# Reshaping a nanobody's loops against a ubiquitin-like domain

The target was a ubiquitin-like domain-containing protein from the Bangiophyceae, a class of red algae, and our sequence may be just one domain of it.

Target sequence: MIDVICDDRLGVKLRVRCNPDDTIADLKKLIAAQTGTRAEKLRIQKFYTVYKDHIMLSDYEIKHGTEVEIYYD

The binder was a nanobody of 123 residues, numbered here sequentially along the chain rather than by an antibody scheme.

Starting design: QVQLQESGGGLVQAGSSLRLACAATGSIYSPTIMGWYRQAPGKQRGMVAIISLFGITKYADSVKGRFTISRDNAKNTVYLQMNSLKPEDTATYYCHAATLEVTRTSPTRYDYWGQGTQVTVSS

This is the structural model for those sequences.
Amino acid sequence: MIDVICDDRLGVKLRVRCNPDDTIADLKKLIAAQTGTRAEKLRIQKFYTVYKDHIMLSDYEIKHGTEVEIYYD
Amino acid sequence: QVQLQESGGGLVQAGSSLRLACAATGSIYSPTIMGWYRQAPGKQRGMVAIISLFGITKYADSVKGRFTISRDNAKNTVYLQMNSLKPEDTATYYCHAATLEVTRTSPTRYDYWGQGTQVTVSS
């Protein structure tokens, strides 16, 4: 289990516990469940890299304590 | 560890307004839900209003149209604007915050309560 820190840069900051072998789509589902939002409305990125749904967190080198940006469409 | 600090209660006459505020401290993370509950003597604690991170609200029928809940996520603070107060609104008002953590195997919910602030409405 790792903690991923999700920040919308507008005042929302979340700690999401997940597995390194989860995909970005799985992370979106966890965020949605934790916040009462819909996963399809989320975009996850870090700097200029928008993370693709089918890729595992570990393949993006997302580790315990990694901070990512979340956006809502 | 989340701590909740309420403010804004008091004694007012019927028809008056009050604004309650509650700040969540002790964590940098945003509570999933914040809200207000109330308990009058001899009654069970009941929901007054709740608000999600993204502004979805729910109100008790008895306060709809008179009370408005809002939230400032940057301050982790929830507010309750209470207009057109009635004697039946007299109660101890409790701030509530919930953090929901969901994993593949189980959800975990953590609930936090303030100590309460008295609102008394006289006729």

The site lay where a target helix, including L30, A33, Q34 and T35, met strands carrying I5, L14, R15, I70 and Y72, with V12 and T37 in nearby loops.

Every structure and effect you will meet was predicted, and none was measured. A script chose the changes, and each mutant was compared with the incumbent, the best design up to that point. Changes always refer to nanobody residues. The first incumbent was the starting design, which could not be placed reliably on the target.

## 1. L100I+V102L

We began in CDR3 with L100I+V102L, and the mutant scored below the incumbent. Both positions stayed hydrophobic, but one gained a branch near the backbone and the other grew longer. Neither design had a dependable pose, so contacts could not explain the drop.

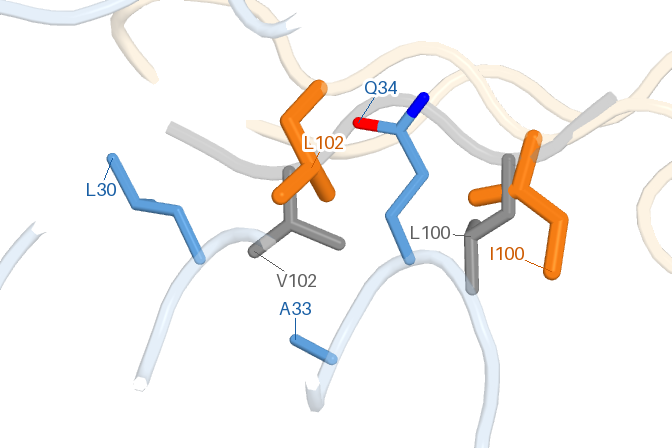
V102L and L100I are shown with target L30, A33 and Q34, with old side chains in gray, new ones in orange and target residues in blue. Each close-up shows one of several predicted models, with close polar atoms joined by dashes; the text goes by what most predictions agree on, which may be fewer bonds.

## 2. Y29S+R104K

With Y29S+R104K, predicted binding was about the same. CDR1 gave up an aromatic ring for a small hydroxyl group, while CDR3 kept its positive charge. The placement remained uncertain, so the tie said little about either position, and we kept the starting design.

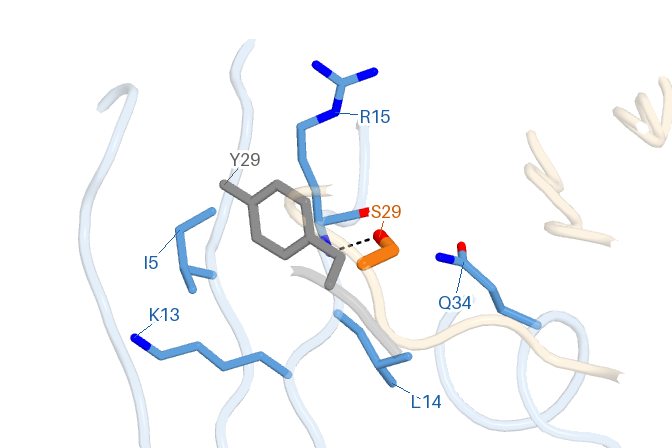
Y29S is shown with target I5, K13, L14, R15 and Q34.

## 3. I28D+Y29F

Next came I28D+Y29F, which was expected to reduce affinity. It put a negative charge in place of a hydrophobic CDR1 residue and removed the hydroxyl from the neighboring tyrosine. With no trustworthy contacts on either side of the comparison, we could not tell which mattered.

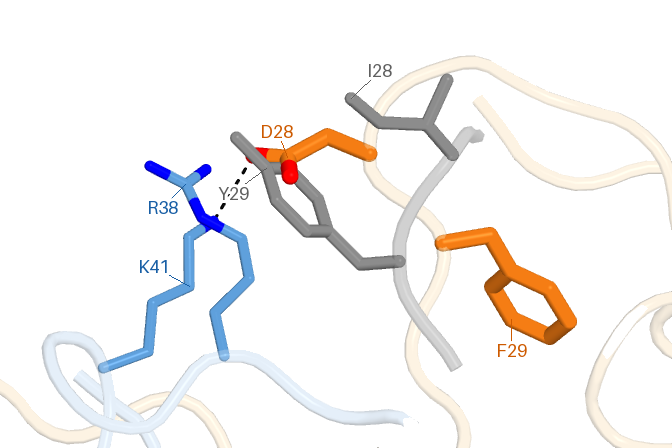
Y29F and I28D appear with target R38 and K41, the old binder laid onto the new pose.

## 4. E101R+Y110S

The E101R+Y110S mutant was expected to be a weaker binder. Here CDR3 had a charge reversed and lost a large aromatic side chain. Either could have altered the loop's shape or its attraction to the target, but no clear pose emerged to tell us.

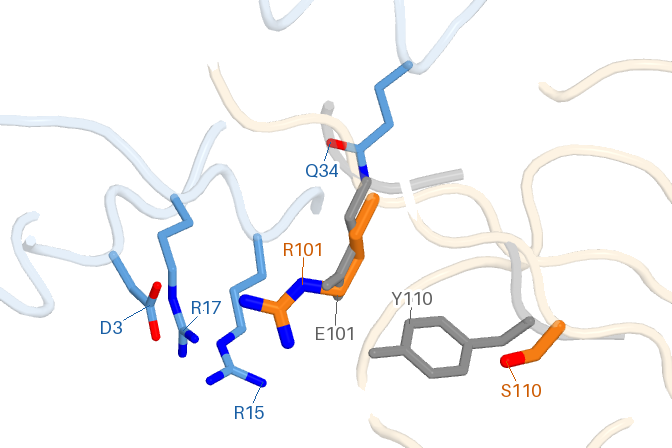
E101R and Y110S are shown with target D3, R15, R17 and Q34.

## 5. S30N+P31F

Back in CDR1, S30N+P31F scored below the incumbent. Proline restricts the backbone, so exchanging it for a bulky phenylalanine, beside an enlarged polar residue, may have unsettled the loop. That was only an inference, since the complex stayed poorly defined.

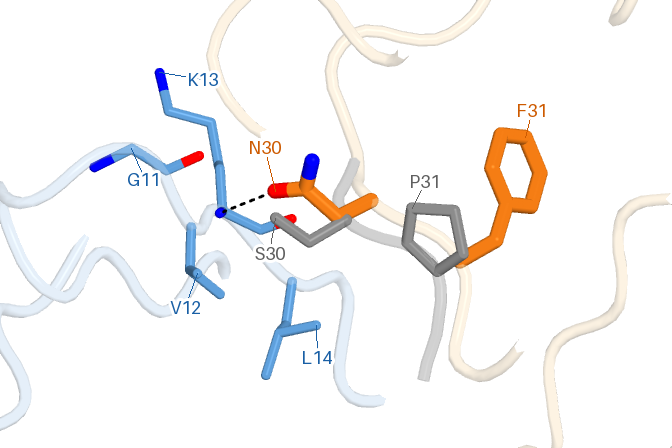
S30N and P31F are shown with target G11, V12, K13 and L14.

## 6. F54H+V102Q

For F54H+V102Q, predicted binding was weaker. Each change made a hydrophobic side chain more polar, one in CDR2 and one in CDR3. Polar groups are costly to bury without partners, though we had no reliable model showing that these were buried.

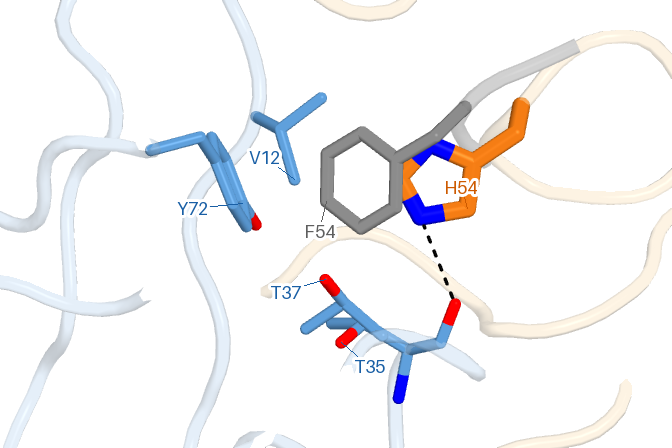
F54H is shown with target V12, T35, T37 and Y72.

## 7. Y29T+V102D

Y29T+V102D was expected to reduce affinity. CDR1 lost its tyrosine ring, and the CDR3 valine became a charged residue of similar size. The nanobody still had no settled position on the target, and the two effects could not be separated.

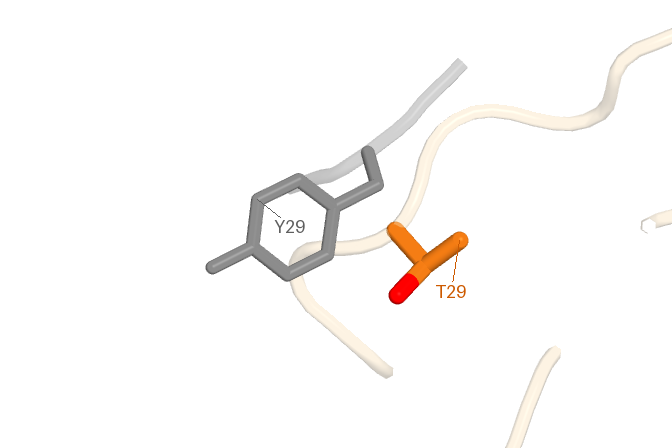
Y29T is shown with the old binder laid onto the new pose and no target residue near enough to draw.

## 8. F54H+L100Y

The combination F54H+L100Y scored below the incumbent. Histidine returned to CDR2, now with a larger, aromatic residue in CDR3, and again the pose was unresolved. Both mutants carrying F54H had lost ground, but each had a second change that could have been responsible.

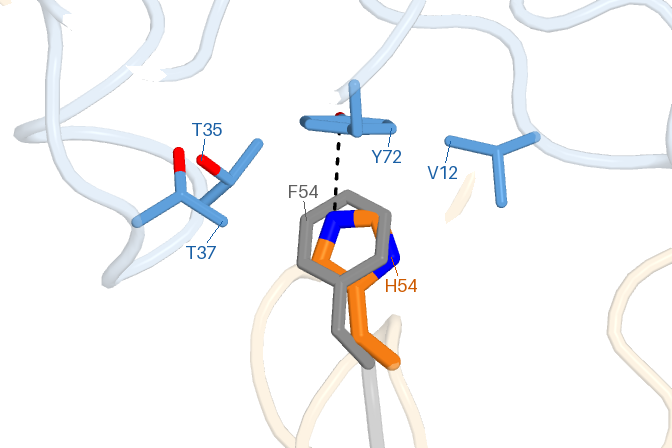
F54H appears with target V12, T35, T37 and Y72.

## 9. F54D

With F54D alone, the nanobody was expected to be a weaker binder. This time we could assign the effect to one position: a small, charged side chain served less well than phenylalanine. Lost hydrophobic surface was a plausible reason, although no dependable contacts confirmed it.

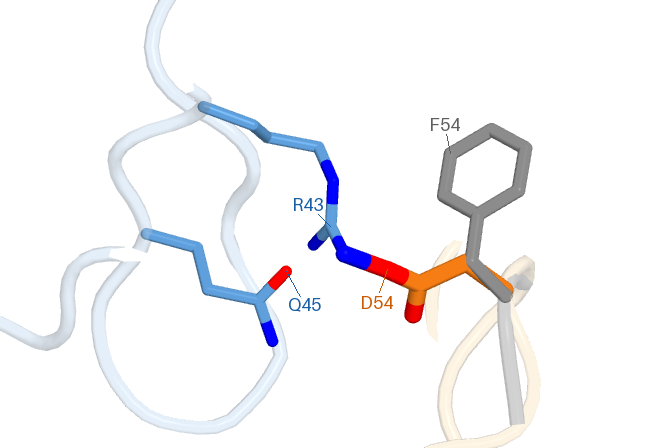
F54D is shown with target R43 and Q45, the old binder laid onto the new pose.

## 10. F54W+V102T

Predicted binding was weaker for F54W+V102T. Tryptophan offered CDR2 a larger ring system, while threonine kept roughly the shape of the CDR3 valine and added a hydroxyl. In this pairing, extra aromatic surface brought neither a gain nor a credible pose.

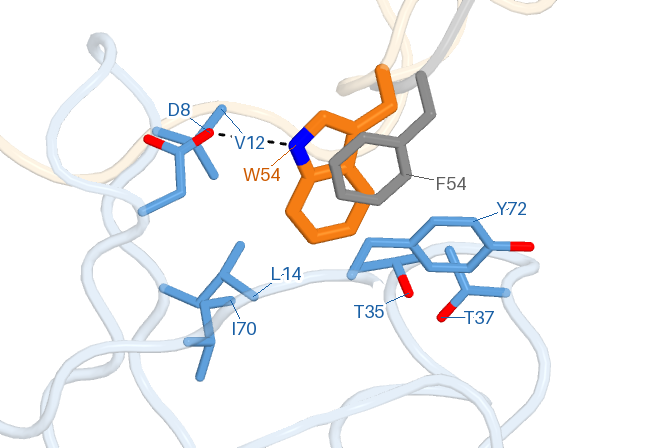
F54W is shown with target residues including V12, L14, T35, T37, I70 and Y72.

## 11. I28D+Y29N

I28D+Y29N scored below the incumbent. It replaced adjacent, largely hydrophobic CDR1 side chains with short polar ones, and the placement stayed ambiguous. I28D had now failed to help with either phenylalanine or asparagine beside it, but had not been tested alone.

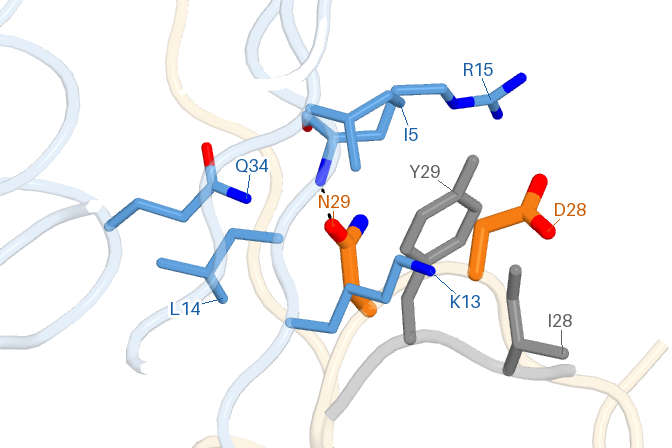
Y29N and I28D are shown with target I5, K13, L14, R15 and Q34.

## 12. I28N+E101L

The pair I28N+E101L was expected to reduce affinity. CDR1 became more polar, while CDR3 exchanged a negative charge for a hydrophobic side chain. Once more there was no interface firm enough to explain the result.

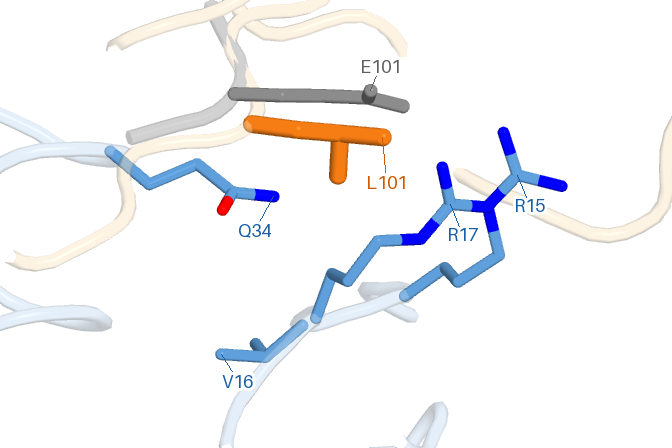
E101L is shown with target R15, V16, R17 and Q34.

## 13. T32S

T32S, in CDR1, scored about level with the incumbent. The change removed only a methyl group, yet the mutant had an interpretable pose, with nanobody S32 hydrogen-bonded to the backbone of target Q34. A better-defined model did not amount to a better outcome, so the starting design stayed.

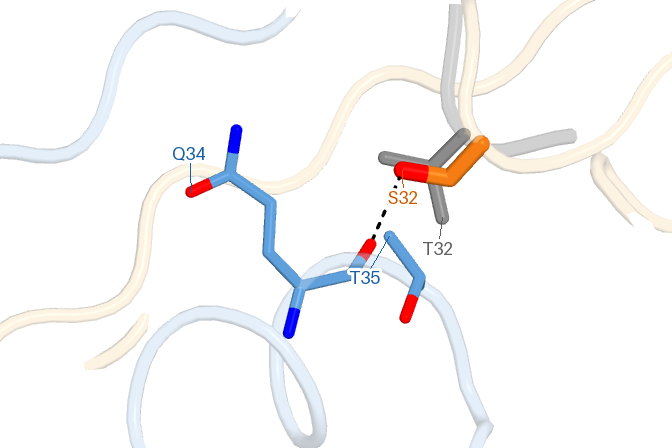
T32S is shown with target Q34 and T35.

## 14. Y29R+F54M

The Y29R+F54M mutant was expected to be a weaker binder. Aromatic rings in CDR1 and CDR2 gave way to flexible chains, one charged and one hydrophobic. Like the incumbent, it could not be docked with any certainty, leaving the cause open.

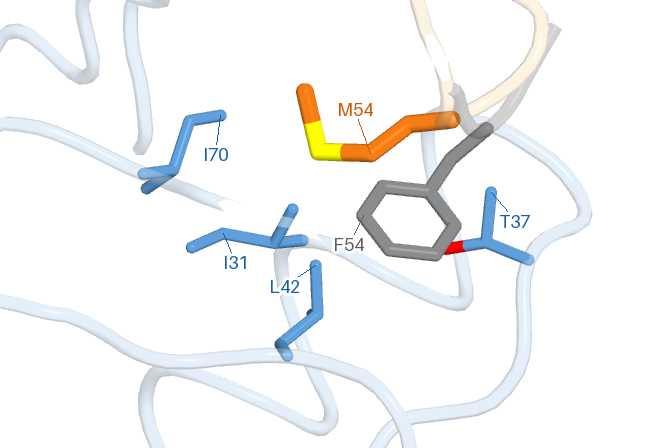
F54M appears with target I31, T37, L42 and I70, the old binder laid onto the new pose.

## 15. S52W+L53V

S52W+L53V, in CDR2, was expected to enhance affinity, and it became the new incumbent. Where the starting design had offered no reliable contacts, we now had a defined interface. Nanobody V53 rested against target V12 and T35, while W52 just grazed target T35 and G36.

Valine's compact hydrocarbon surface seemed well suited to the methyl groups of a valine and a threonine, and the tryptophan may have helped position the loop. Because the changes arrived together, neither could take the credit alone.

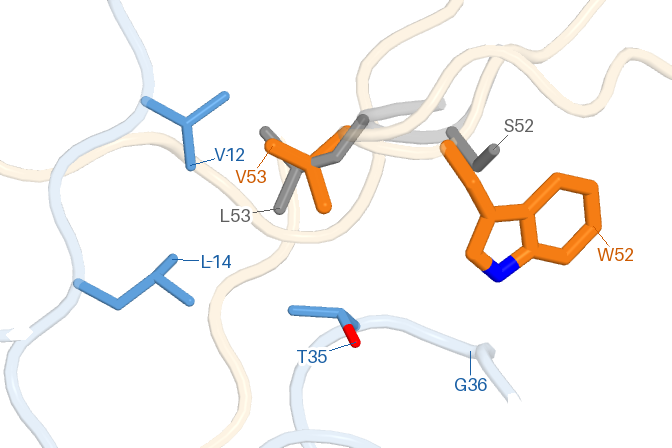
L53V and S52W are shown with target V12, L14, T35 and G36.

## 16. T32S

We then met T32S again, this time on the new incumbent, and predicted binding was stronger. Threonine and serine both hydrogen-bonded to the backbone of target Q34, so the contact at this CDR1 position was unchanged. The gains came elsewhere: nanobody W52 settled more fully against target T35, and nanobody R104 formed a salt bridge with target D21.

Perhaps losing the methyl let the surrounding loops sit closer while preserving the bond. Notice that the same change had made little difference before CDR2 was altered, so its value depended on the background. This time it was carried forward.

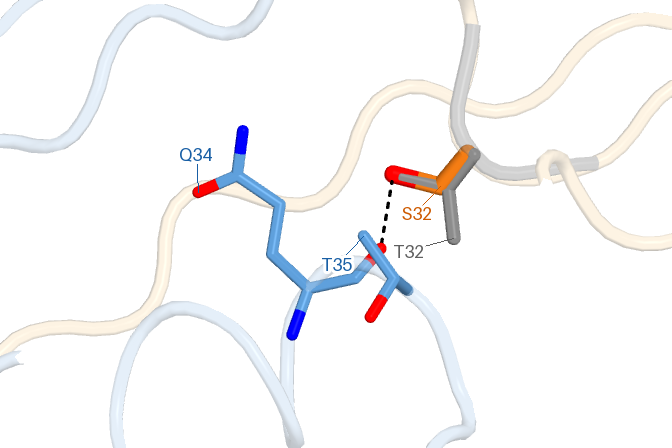
T32S appears with target Q34 and T35.

## 17. R104F+P107V

In CDR3, R104F+P107V scored above the incumbent and replaced it. Nanobody R104 had lain against target N19 and formed salt bridges with target D21 and D22. F104 gave those up and instead leaned on the target helix, at D26, K29 and L30. Position 107 made no lasting target contact as either proline or valine.

Why might losing salt bridges be acceptable? Exposed charges are already well satisfied by water, whereas a phenyl ring can bury surface against a leucine and the hydrocarbon stem of a lysine. That was a reasonable reading, but removing the proline could also have helped by letting the loop change shape.

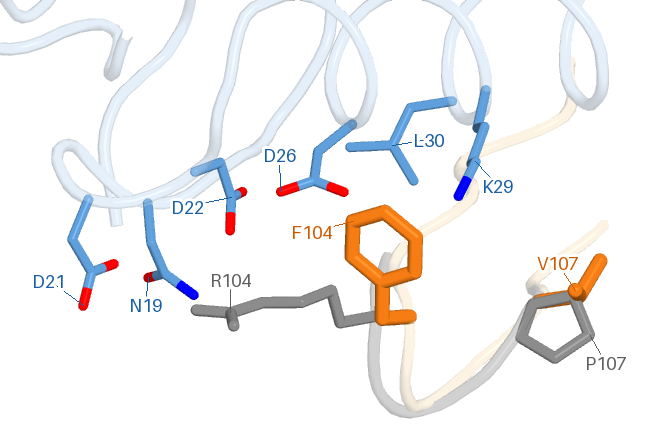
R104F and P107V are shown with target N19, D21, D22, D26, K29 and L30.

## 18. S30K+L100S

With S30K+L100S, predicted binding was far weaker. In the incumbent, S30 of CDR1 had hydrogen-bonded to the backbone of target K13, including a main-chain to main-chain link, and L100 of CDR3 had pressed against target Q34. The mutant no longer had a reliable pose at all.

A long, positive lysine may have fitted poorly so close to the target backbone, while serine offered little of leucine's packing surface. Either could account for the loss, and we kept the incumbent.

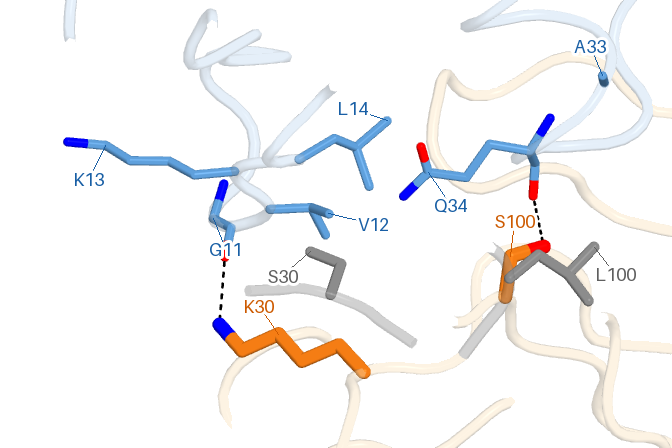
L100S and S30K are shown with target G11, V12, K13, L14, A33 and Q34.

## 19. Y29D+W52Y

The Y29D+W52Y mutant was expected to be a much weaker binder. Nanobody Y29, in CDR1, had spread across target I5, K13, L14 and R15, and W52, in CDR2, had covered target T35 and G36. After the changes, the complex could no longer be modelled with confidence.

Aspartate could hardly replace a ring lying over hydrophobic residues and the stems of basic ones, and tyrosine was smaller than tryptophan. We could not divide the loss between them. Y29S had been tolerated alongside R104K, but in a design without a defined interface, so the ring's value may have depended on this pose.

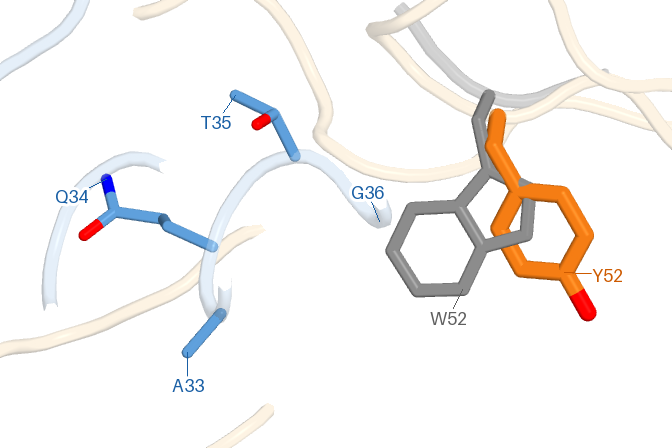
W52Y appears with target A33, Q34, T35 and G36, the mutant laid onto the earlier design's pose.

## What the predictions favored

The best design overall was mutant 17, carrying T32S+S52W+L53V+R104F+P107V. It scored far above the starting design and had a confidently predicted interface.

Final design: QVQLQESGGGLVQAGSSLRLACAATGSIYSPSIMGWYRQAPGKQRGMVAIIWVFGITKYADSVKGRFTISRDNAKNTVYLQMNSLKPEDTATYYCHAATLEVTFTSVTRYDYWGQGTQVTVSS

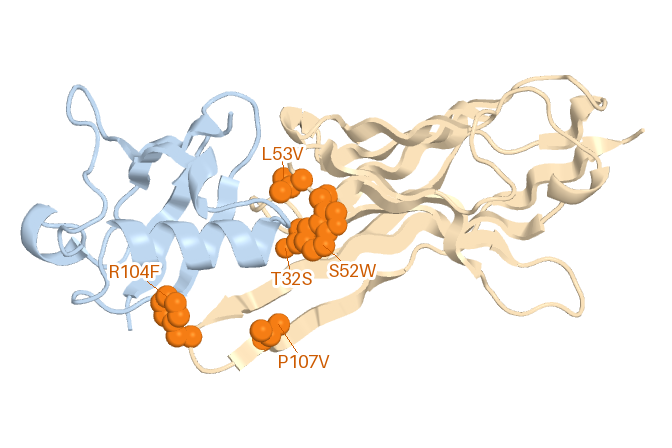
The whole final complex is shown with the target pale blue, the binder pale orange and the side chains that differ from the start as orange spheres.

So what did this target want? In CDR2, the predictions favored hydrophobic coverage around target V12 and T35, from a large W52, a compact V53 and the original F54, which also reached target T37, I70 and Y72. Nanobody framework residue N73 lay against target G11 and V12. In CDR1, they favored an aromatic Y29 across the target strands, with small serines at 30 and 32 bonding to the backbone of target K13 and Q34.

In CDR3, the favored arrangement set hydrophobic L100, V102 and F104 along the target helix, with T103 touching target M1 and an acidic E101 forming a salt bridge with target R15.

The predictions argued most directly against aspartate at nanobody position 54. More tentatively, since the changes came in pairs, they discouraged removing the acid at 101, enlarging S30, shrinking W52, or putting small polar residues at 29, 100 or 102. Overall, they favored well-fitted hydrophobic side chains, supported by hydrogen bonds to the target's backbone.